# Designing a minibinder against CopC

Target, the methionine-rich copper-binding protein CopC from Sphingomonadaceae: MRSLISALATTTLIVAAPALAHPKLLASTPAANATVKPLAKVELSFSEALVARLSTAQLVMTGMPGMADHPAMPMQGRVAIGPDGKSLVVTFARPLAAGSYRLSYQVVSADTHKVEGAIEFKVR

Starting binder, 65 residues: SDAEEAELRRKFRKFMDRMERKYMRKARRSGSPDAERKARRQVEAMRNYFSNNPDQFEFALRSQQ

Predicted complex (target, then binder):
Amino acid sequence: MRSLISALATTTLIVAAPALAHPKLLASTPAANATVKPLAKVELSFSEALVARLSTAQLVMTGMPGMADHPAMPMQGRVAIGPDGKSLVVTFARPLAAGSYRLSYQVVSADTHKVEGAIEFKVR
Amino acid sequence: SDAEEAELRRKFRKFMDRMERKYMRKARRSGSPDAERKARRQVEAMRNYFSNNPDQFEFALRSQQ
């Protein structure tokens, strides 16, 4: 005597949305557009681990107080990956002078995604 | 080297002299003695910074070429 209830396995087709594992800038010290006291370090925290040899930044002094017409002055700093593997740290031999600054960054995550961006800040 | 250091000092003097003339001319056009004092302090602050950090001035020059 037949009673077959075929269990219909509902195959839920999970369409995986593309996992956009791009590194995101989560925080910066100094914060973007902040005005801060003199500092010798800029730190950018990202959502993913960074590849040190493929990740870098450049700091430019874009102005001094009352000297809006001076040429942009690239600033030499040492770039490194922070201890958590997810931060880009730029250090300077002396505290940055009063002025306006732009930090441009180019980072590559461990899963090979690249992100570029910039932050601006002022030192008073 | 002595020659490279002397050249860097010459470039620095020319740069600072240009900045001073530019900012003082701008301040004098305003007709305010306060503007002239402010411009002198700002130019001197820049001069002092790069005099104490000649590596940063040299780096900026190389990076612009």
């Amino acid at each position: 005597m037949r009673s077959l209830i075929s269990a219909l396995a509902t195959t839920t087709l999970i369409v995986a949305a593309p996992a956009l594992a791009h590194p995101k800038l989560l925080a910066s010290t100094p914060a973007a557009n902040a005005t801060v006291k003199p500092l010798a370090k800029v730190e950018l925290s990202f959502s993913e681990a960074l590849v040190a040899r493929l990740s870098t930044a450049q700091l430019v002094m874009t102005g001094m107080p009352g000297m809006a017409d001076h040429p942009a002055m690239p600033m030499q700093g040492r770039v490194a990956i922070g201890p958590d593997g997810k931060s880009l740290v730029v250090t300077f031999a002396r505290p940055l002078a009063a002025g306006s600054y732009r930090l441009s960054y180019q980072v590559v995550s461990a899963d090979t995604h690249k992100v570029e961006g910039a932050i601006e800040f002022k030192v008073r | 080297s002595d020659a490279e250091e002397a050249e860097l000092r010459r470039k620095f003097r020319k740069f600072m002299d240009r900045m001073e003339r530019k900012y003082m001319r701008k301040a004098r056009r305003s007709g305010s003695p306060d503007a002239e004092r402010k411009a002198r302090r700002q130019v001197e602050a820049m001069r002092n910074y790069f005099s104490n950090n000649p590596d940063q001035f040299e780096f900026a020059l190389r990076s612009q070429q």

The site consists mostly of target loops, with Met61, Met64, Met67, Met73 and Met75 forming a nonpolar patch that all three binder helices touch. Every structure and binding outcome here is a computed prediction, with no measurement behind it. Each round makes substitutions in the running best, and only improvements carry forward.

## Round 1

Serine 63 to alanine changes a helix 3 residue resting against target Pro74. Think of it as a predicted upgrade to binding, and it carries forward. The pose shifts, and Ala63 touches target Pro74, Met75 and Gln76. A methyl group probably suits this largely nonpolar spot better than a hydroxyl.

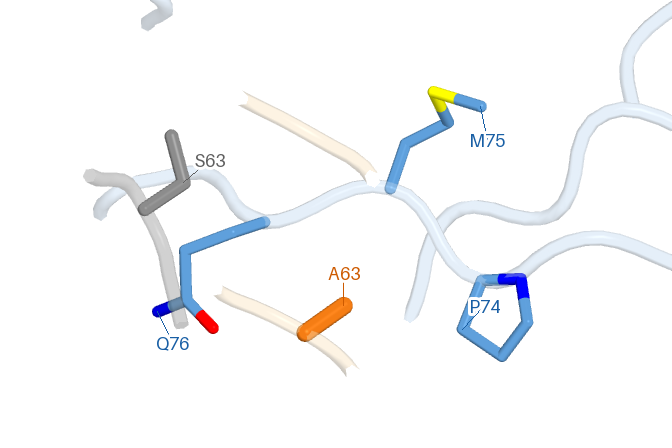
Serine 63 to alanine beside target Pro74, Met75 and Gln76, with the old side chain gray, the new one orange and target residues blue. In every panel, a dashed line is a polar contact in that particular model; the text counts only contacts that most of the models share.

## Round 2

Phenylalanine 15 to leucine comes with lysine 38 to phenylalanine. Binder Phe15 touches target Met73, while binder Lys38 has no stable contact. Of the two designs, the better predicted binder is by far the running best. The variant cannot be placed reliably, and either substitution could be responsible.

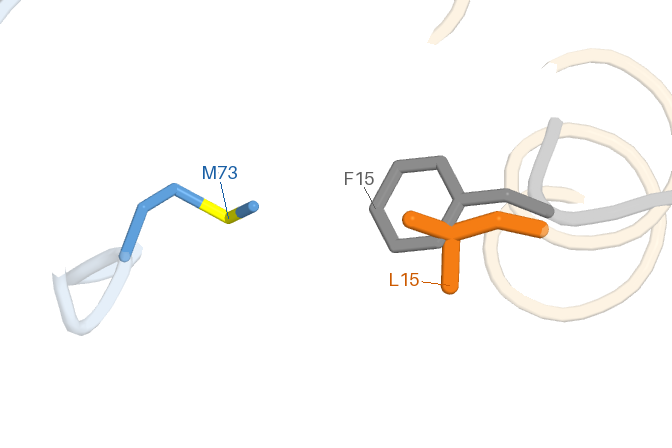
Phenylalanine 15 to leucine, overlaid on the earlier pose near target Met73.

## Round 3

Lysine 38 to arginine accompanies phenylalanine 50 to asparagine. Of these helix 2 residues, only Phe50 engages the target, at Met61, Met64 and Met73. Under these substitutions, the interface is expected to become much weaker. No dependable pose emerges. A small amide probably suits the methionines poorly, though its effect is not isolated.

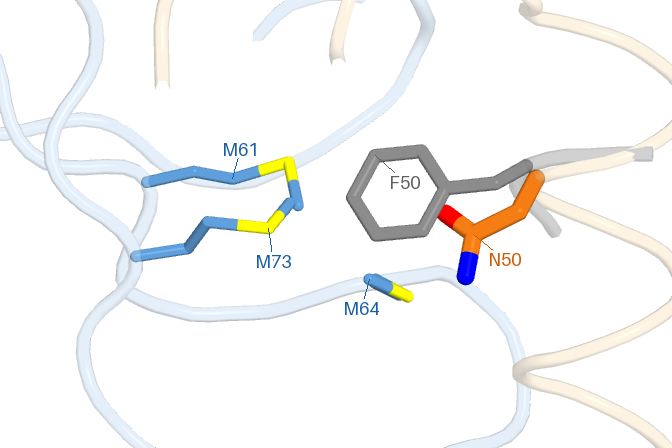
Phenylalanine 50 to asparagine, with target Met61, Met64 and Met73.

## Round 4

Alanine 60 to leucine enlarges a helix 3 residue that grazes target Met73, Pro74 and Met75. The computed binding verdict: greatly worsened. The variant has no convincing pose. This particular design may lack room for leucine, but no contacts confirm that.

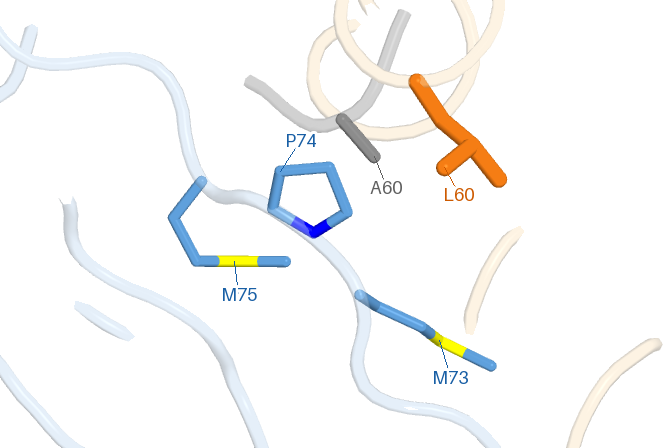
Alanine 60 to leucine, with target Met73, Pro74 and Met75.

## Round 5

Methionine 46 to tyrosine replaces a helix 2 contact with target Met64. Following this substitution, the binder is predicted to bind far less tightly. Its placement becomes uncertain, perhaps because a rigid ring with a polar tip cannot mold to the patch as methionine does.

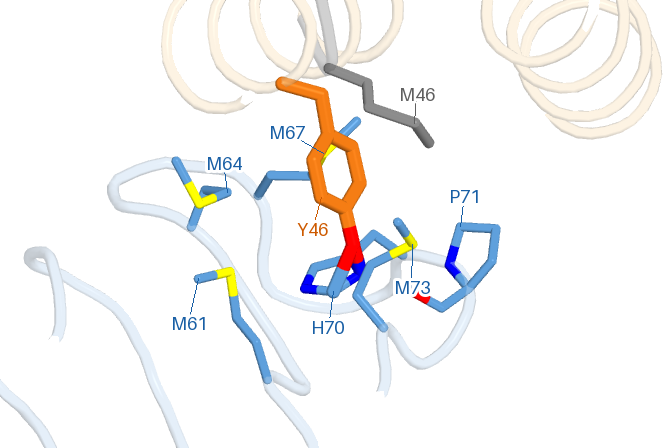
Methionine 46 to tyrosine, with target residues including Met61, Met64, Met67 and Met73.

## Round 6

Tyrosine 23 to arginine is paired with tyrosine 49 to leucine. Binder Tyr23 touches target Pro71. Binder Tyr49 lies against target Met61, Met64 and Pro65 and hydrogen-bonds to the target's Ala98 backbone. If both are made, binding is predicted to be far poorer. No reliable pose results. Leucine's side chain cannot supply that hydrogen bond, which may contribute.

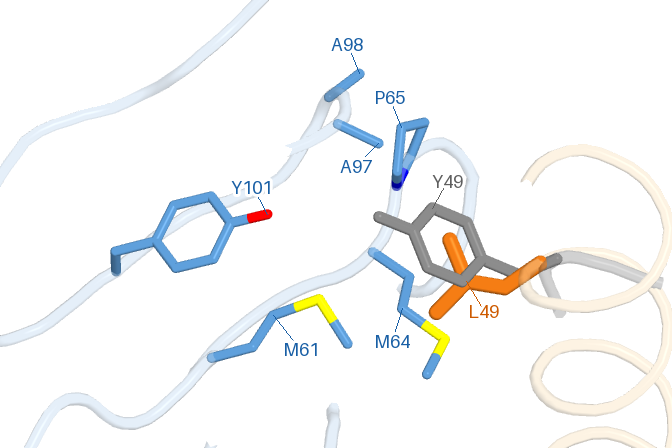
Tyrosine 49 to leucine, overlaid on the earlier pose near target Met61, Met64, Pro65 and Ala98.

## Round 7

Phenylalanine 12 to leucine and lysine 14 to glutamate alter helix 1 residues with no lasting target contact. Think of the pair as a large predicted downgrade. The pose becomes uncertain, which direct contacts do not explain. The binder's own fold may be affected.

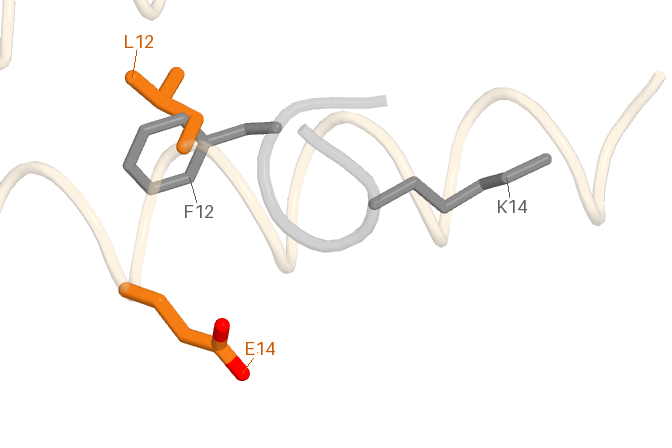
Phenylalanine 12 to leucine and lysine 14 to glutamate, with no target residue near enough to draw.

## Round 8

Phenylalanine 50 to tyrosine adds a hydroxyl to the ring facing target Met61, Met64 and Met73. Between this variant and the running best, the predictions strongly prefer the running best. The variant finds no clear pose, plausibly because burying a hydroxyl among methionines is costly.

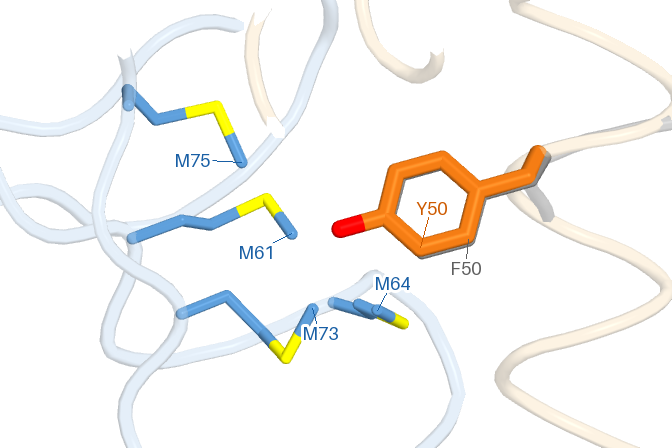
Phenylalanine 50 to tyrosine, overlaid on the earlier pose near target Met61, Met64, Met73 and Met75.

## Round 9

Glutamine 42 to aspartate changes a helix 2 residue touching target Met67. Under this substitution, the modelled interface becomes much stronger, and the variant becomes the running best. Asp42 keeps that contact, adds target Ala68 and hydrogen-bonds to the backbone of target Ala68 and Asp69. Binder Ala45 also gains target Gly66, and binder Met46 gains target Met73. The short carboxylate probably anchors the loop well enough to outweigh the nearby negative charge of target Asp69.

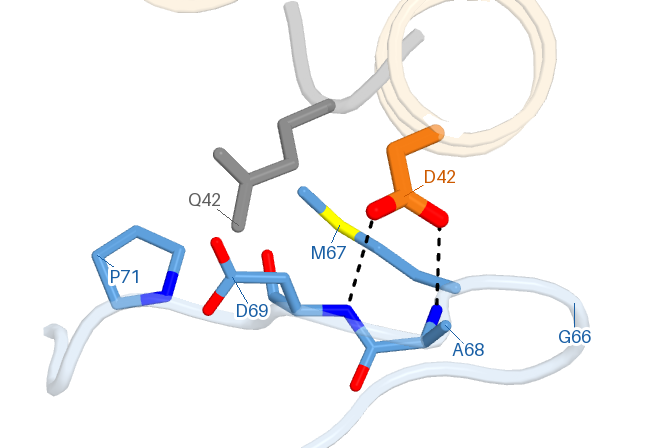
Glutamine 42 to aspartate, with target Gly66, Met67, Ala68, Asp69 and Pro71.

## Round 10

Phenylalanine 50 to tyrosine recurs, now with binder Asp42 present. The original ring still meets target Met61, Met64 and Met73. The predicted binding verdict: sharply worsened. Tyr50 retains only target Met73, and binder Phe59 loses a backbone hydrogen bond to target Gln76. The hydroxyl again seems ill suited to the methionine cluster.

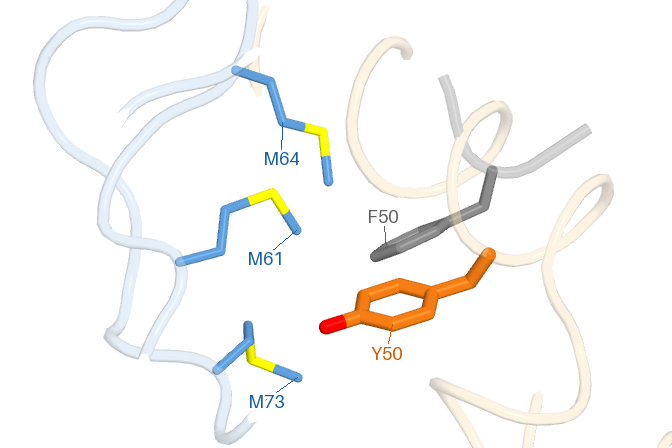
Phenylalanine 50 to tyrosine, with target Met61, Met64 and Met73.

## Round 11

Alanine 45 to leucine adds bulk where helix 2 meets target Gly66 and Met67. Following this change, the binder is expected to hold much less tightly. Leu45 only brushes target Met64, Pro65 and Gly66, and binder Asp42 loses both hydrogen bonds to the loop. The larger side chain probably prevents a close approach.

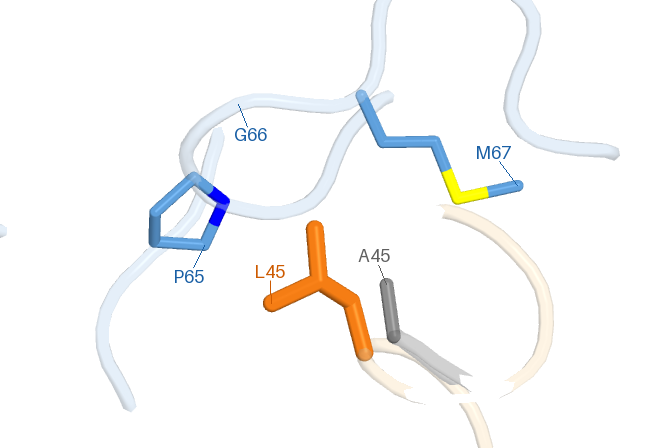
Alanine 45 to leucine, with target Pro65, Gly66 and Met67.

## Round 12

Tyrosine 23 to threonine comes with aspartate 42 to serine. Both original residues touch target Met67 and hydrogen-bond to the target backbone at Asp69, with binder Asp42 also bonding to target Ala68. If both are made, predicted binding is much poorer. The pose shifts. Both new residues still touch target Met67, but Thr23 bonds to the target backbone at Ala68, and Ser42 at Pro65. Binder Lys26 loses its salt bridge to target Asp69. Together, the substitutions seem to grip the loop less favorably.

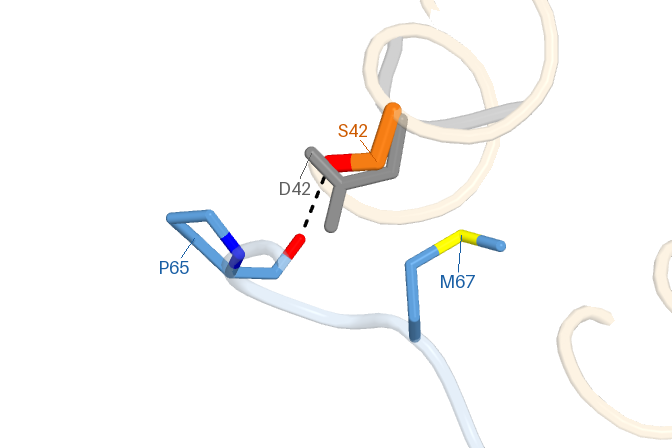
Aspartate 42 to serine near target Pro65 and Met67, with the old binder overlaid on the new pose.

## Round 13

Phenylalanine 50 to glutamine replaces the ring against target Met61, Met64 and Met73 with a flexible amide. Think of it as a major downgrade in computed binding. No trustworthy pose appears. Every replacement tried here adds polarity, suggesting that this spot needs a nonpolar side chain.

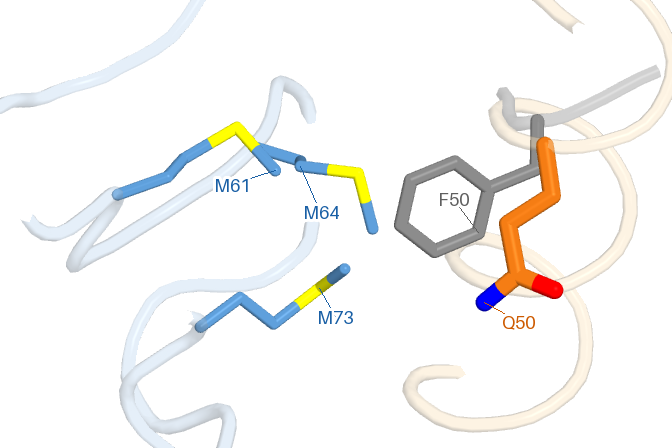
Phenylalanine 50 to glutamine, with target Met61, Met64 and Met73.

## Round 14

Methionine 19 to leucine joins lysine 26 to valine in helix 1. Binder Met19 has no consistent contact, while binder Lys26 forms a salt bridge with target Asp69. Of the two designs, the running best is predicted to bind far better. Neither new residue holds a target contact, and binder Tyr23 and Asp42 each lose a hydrogen bond to the loop. Losing the salt bridge may loosen this region, though position 19 could also matter.

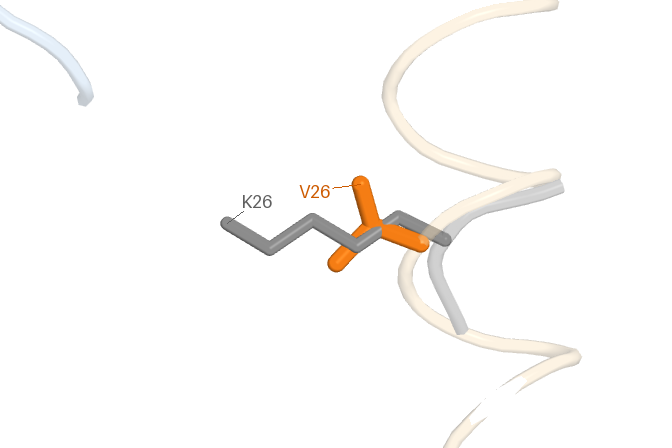
Lysine 26 to valine, with the old binder overlaid on the new pose and no target residue near enough to draw.

## Round 15

Phenylalanine 15 to leucine is combined with alanine 45 to glutamine. Binder Phe15 touches target Met73, and binder Ala45 touches target Gly66 and Met67. Under this pair, the interface is predicted to become far weaker. The binder cannot be placed with confidence. Crowding at position 45 would fit round 11, but neither substitution is isolated.

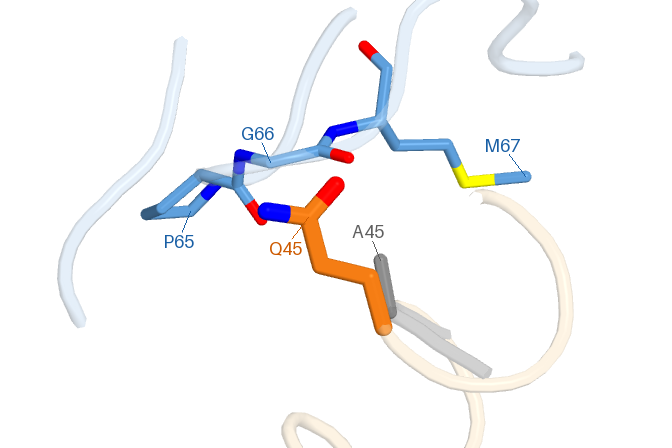
Alanine 45 to glutamine, overlaid on the earlier pose near target Pro65, Gly66 and Met67.

## Round 16

Phenylalanine 59 to methionine accompanies alanine 60 to leucine in helix 3. Binder Phe59 contacts target Met75, Phe92, Arg94 and Leu96 and shares a backbone hydrogen bond with target Gln76. Binder Ala60 touches target Met75. The computed binding verdict: improved, so both carry forward.

Met59 keeps the hydrogen bond and the contacts with target Phe92 and Leu96, while Leu60 covers target Met73, Pro74 and Met75. This leucine fares badly in round 4, so its surroundings appear to matter. Flexible Met59 may make room for it, or binder Asp42 may have changed the fit.

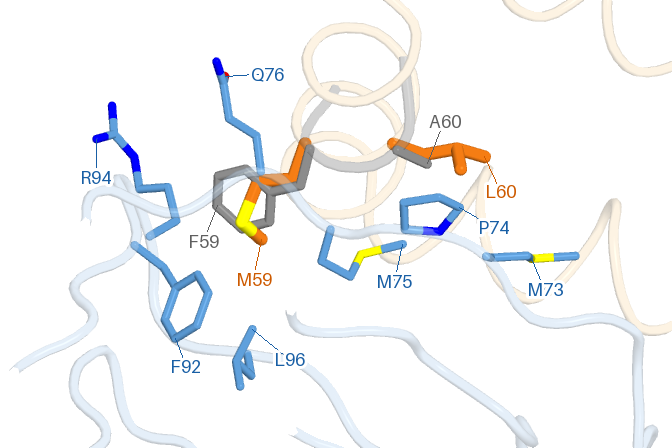
Phenylalanine 59 to methionine and alanine 60 to leucine, with target Met73 through Gln76, Phe92, Arg94 and Leu96.

## Round 17

Methionine 59 to threonine comes with arginine 62 to alanine. Binder Met59 reaches target Phe92 and Leu96, and both original residues contact target Gln76. Following these substitutions, the binder is predicted to bind less tightly. Both new residues touch target Gln76 and the backbone hydrogen bond survives. Thr59 meets target Met75 but loses target Phe92 and Leu96. Its shorter reach may be the cost, although losing the arginine could contribute.

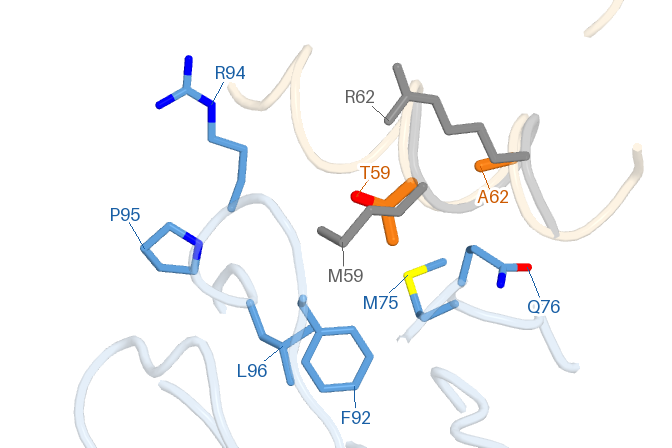
Methionine 59 to threonine and arginine 62 to alanine, with target residues including Met75, Gln76, Phe92 and Leu96.

## The final design

The overall best comes from round 16: SDAEEAELRRKFRKFMDRMERKYMRKARRSGSPDAERKARRDVEAMRNYFSNNPDQFEMLLRAQQ

It carries Asp42, Met59, Leu60 and Ala63, has a confidently modelled interface, and is predicted to bind far better than the starting design.

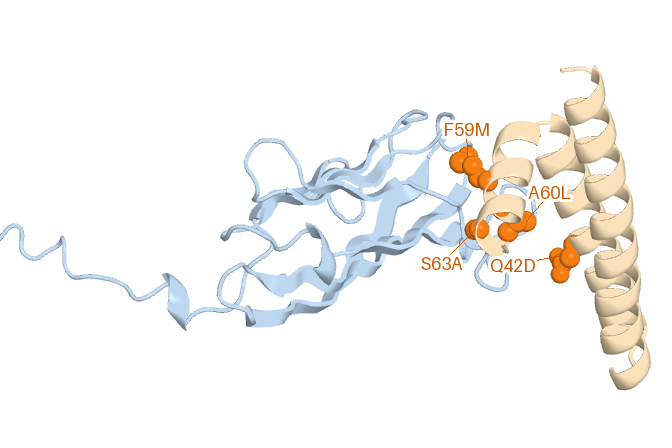
The final complex, with the target pale blue, the binder pale orange and side chains that differ from the start as orange spheres.

## What this target wants

The predictions favor nonpolar coverage of the methionine patch by binder Met46, Tyr49 and Phe50. On helix 3, they favor the hydrophobic pair Met59 and Leu60, with a small Ala63.

Polar contacts border this core. Binder Tyr49 and Gln56 hydrogen-bond to the target backbone at Ala98 and Ala97, respectively, and binder Asp55 pairs with target Arg94. Aspartate is favored at binder position 42, beside target Met67, although its loop hydrogen bonds are not evident in the final model.

The predictions argue against polar groups at binder position 50, even a single hydroxyl, and against bulk at 45 or tyrosine at 46. Paired substitutions also suggest caution about shortening residue 59 or altering helix 1, even where it does not touch the target.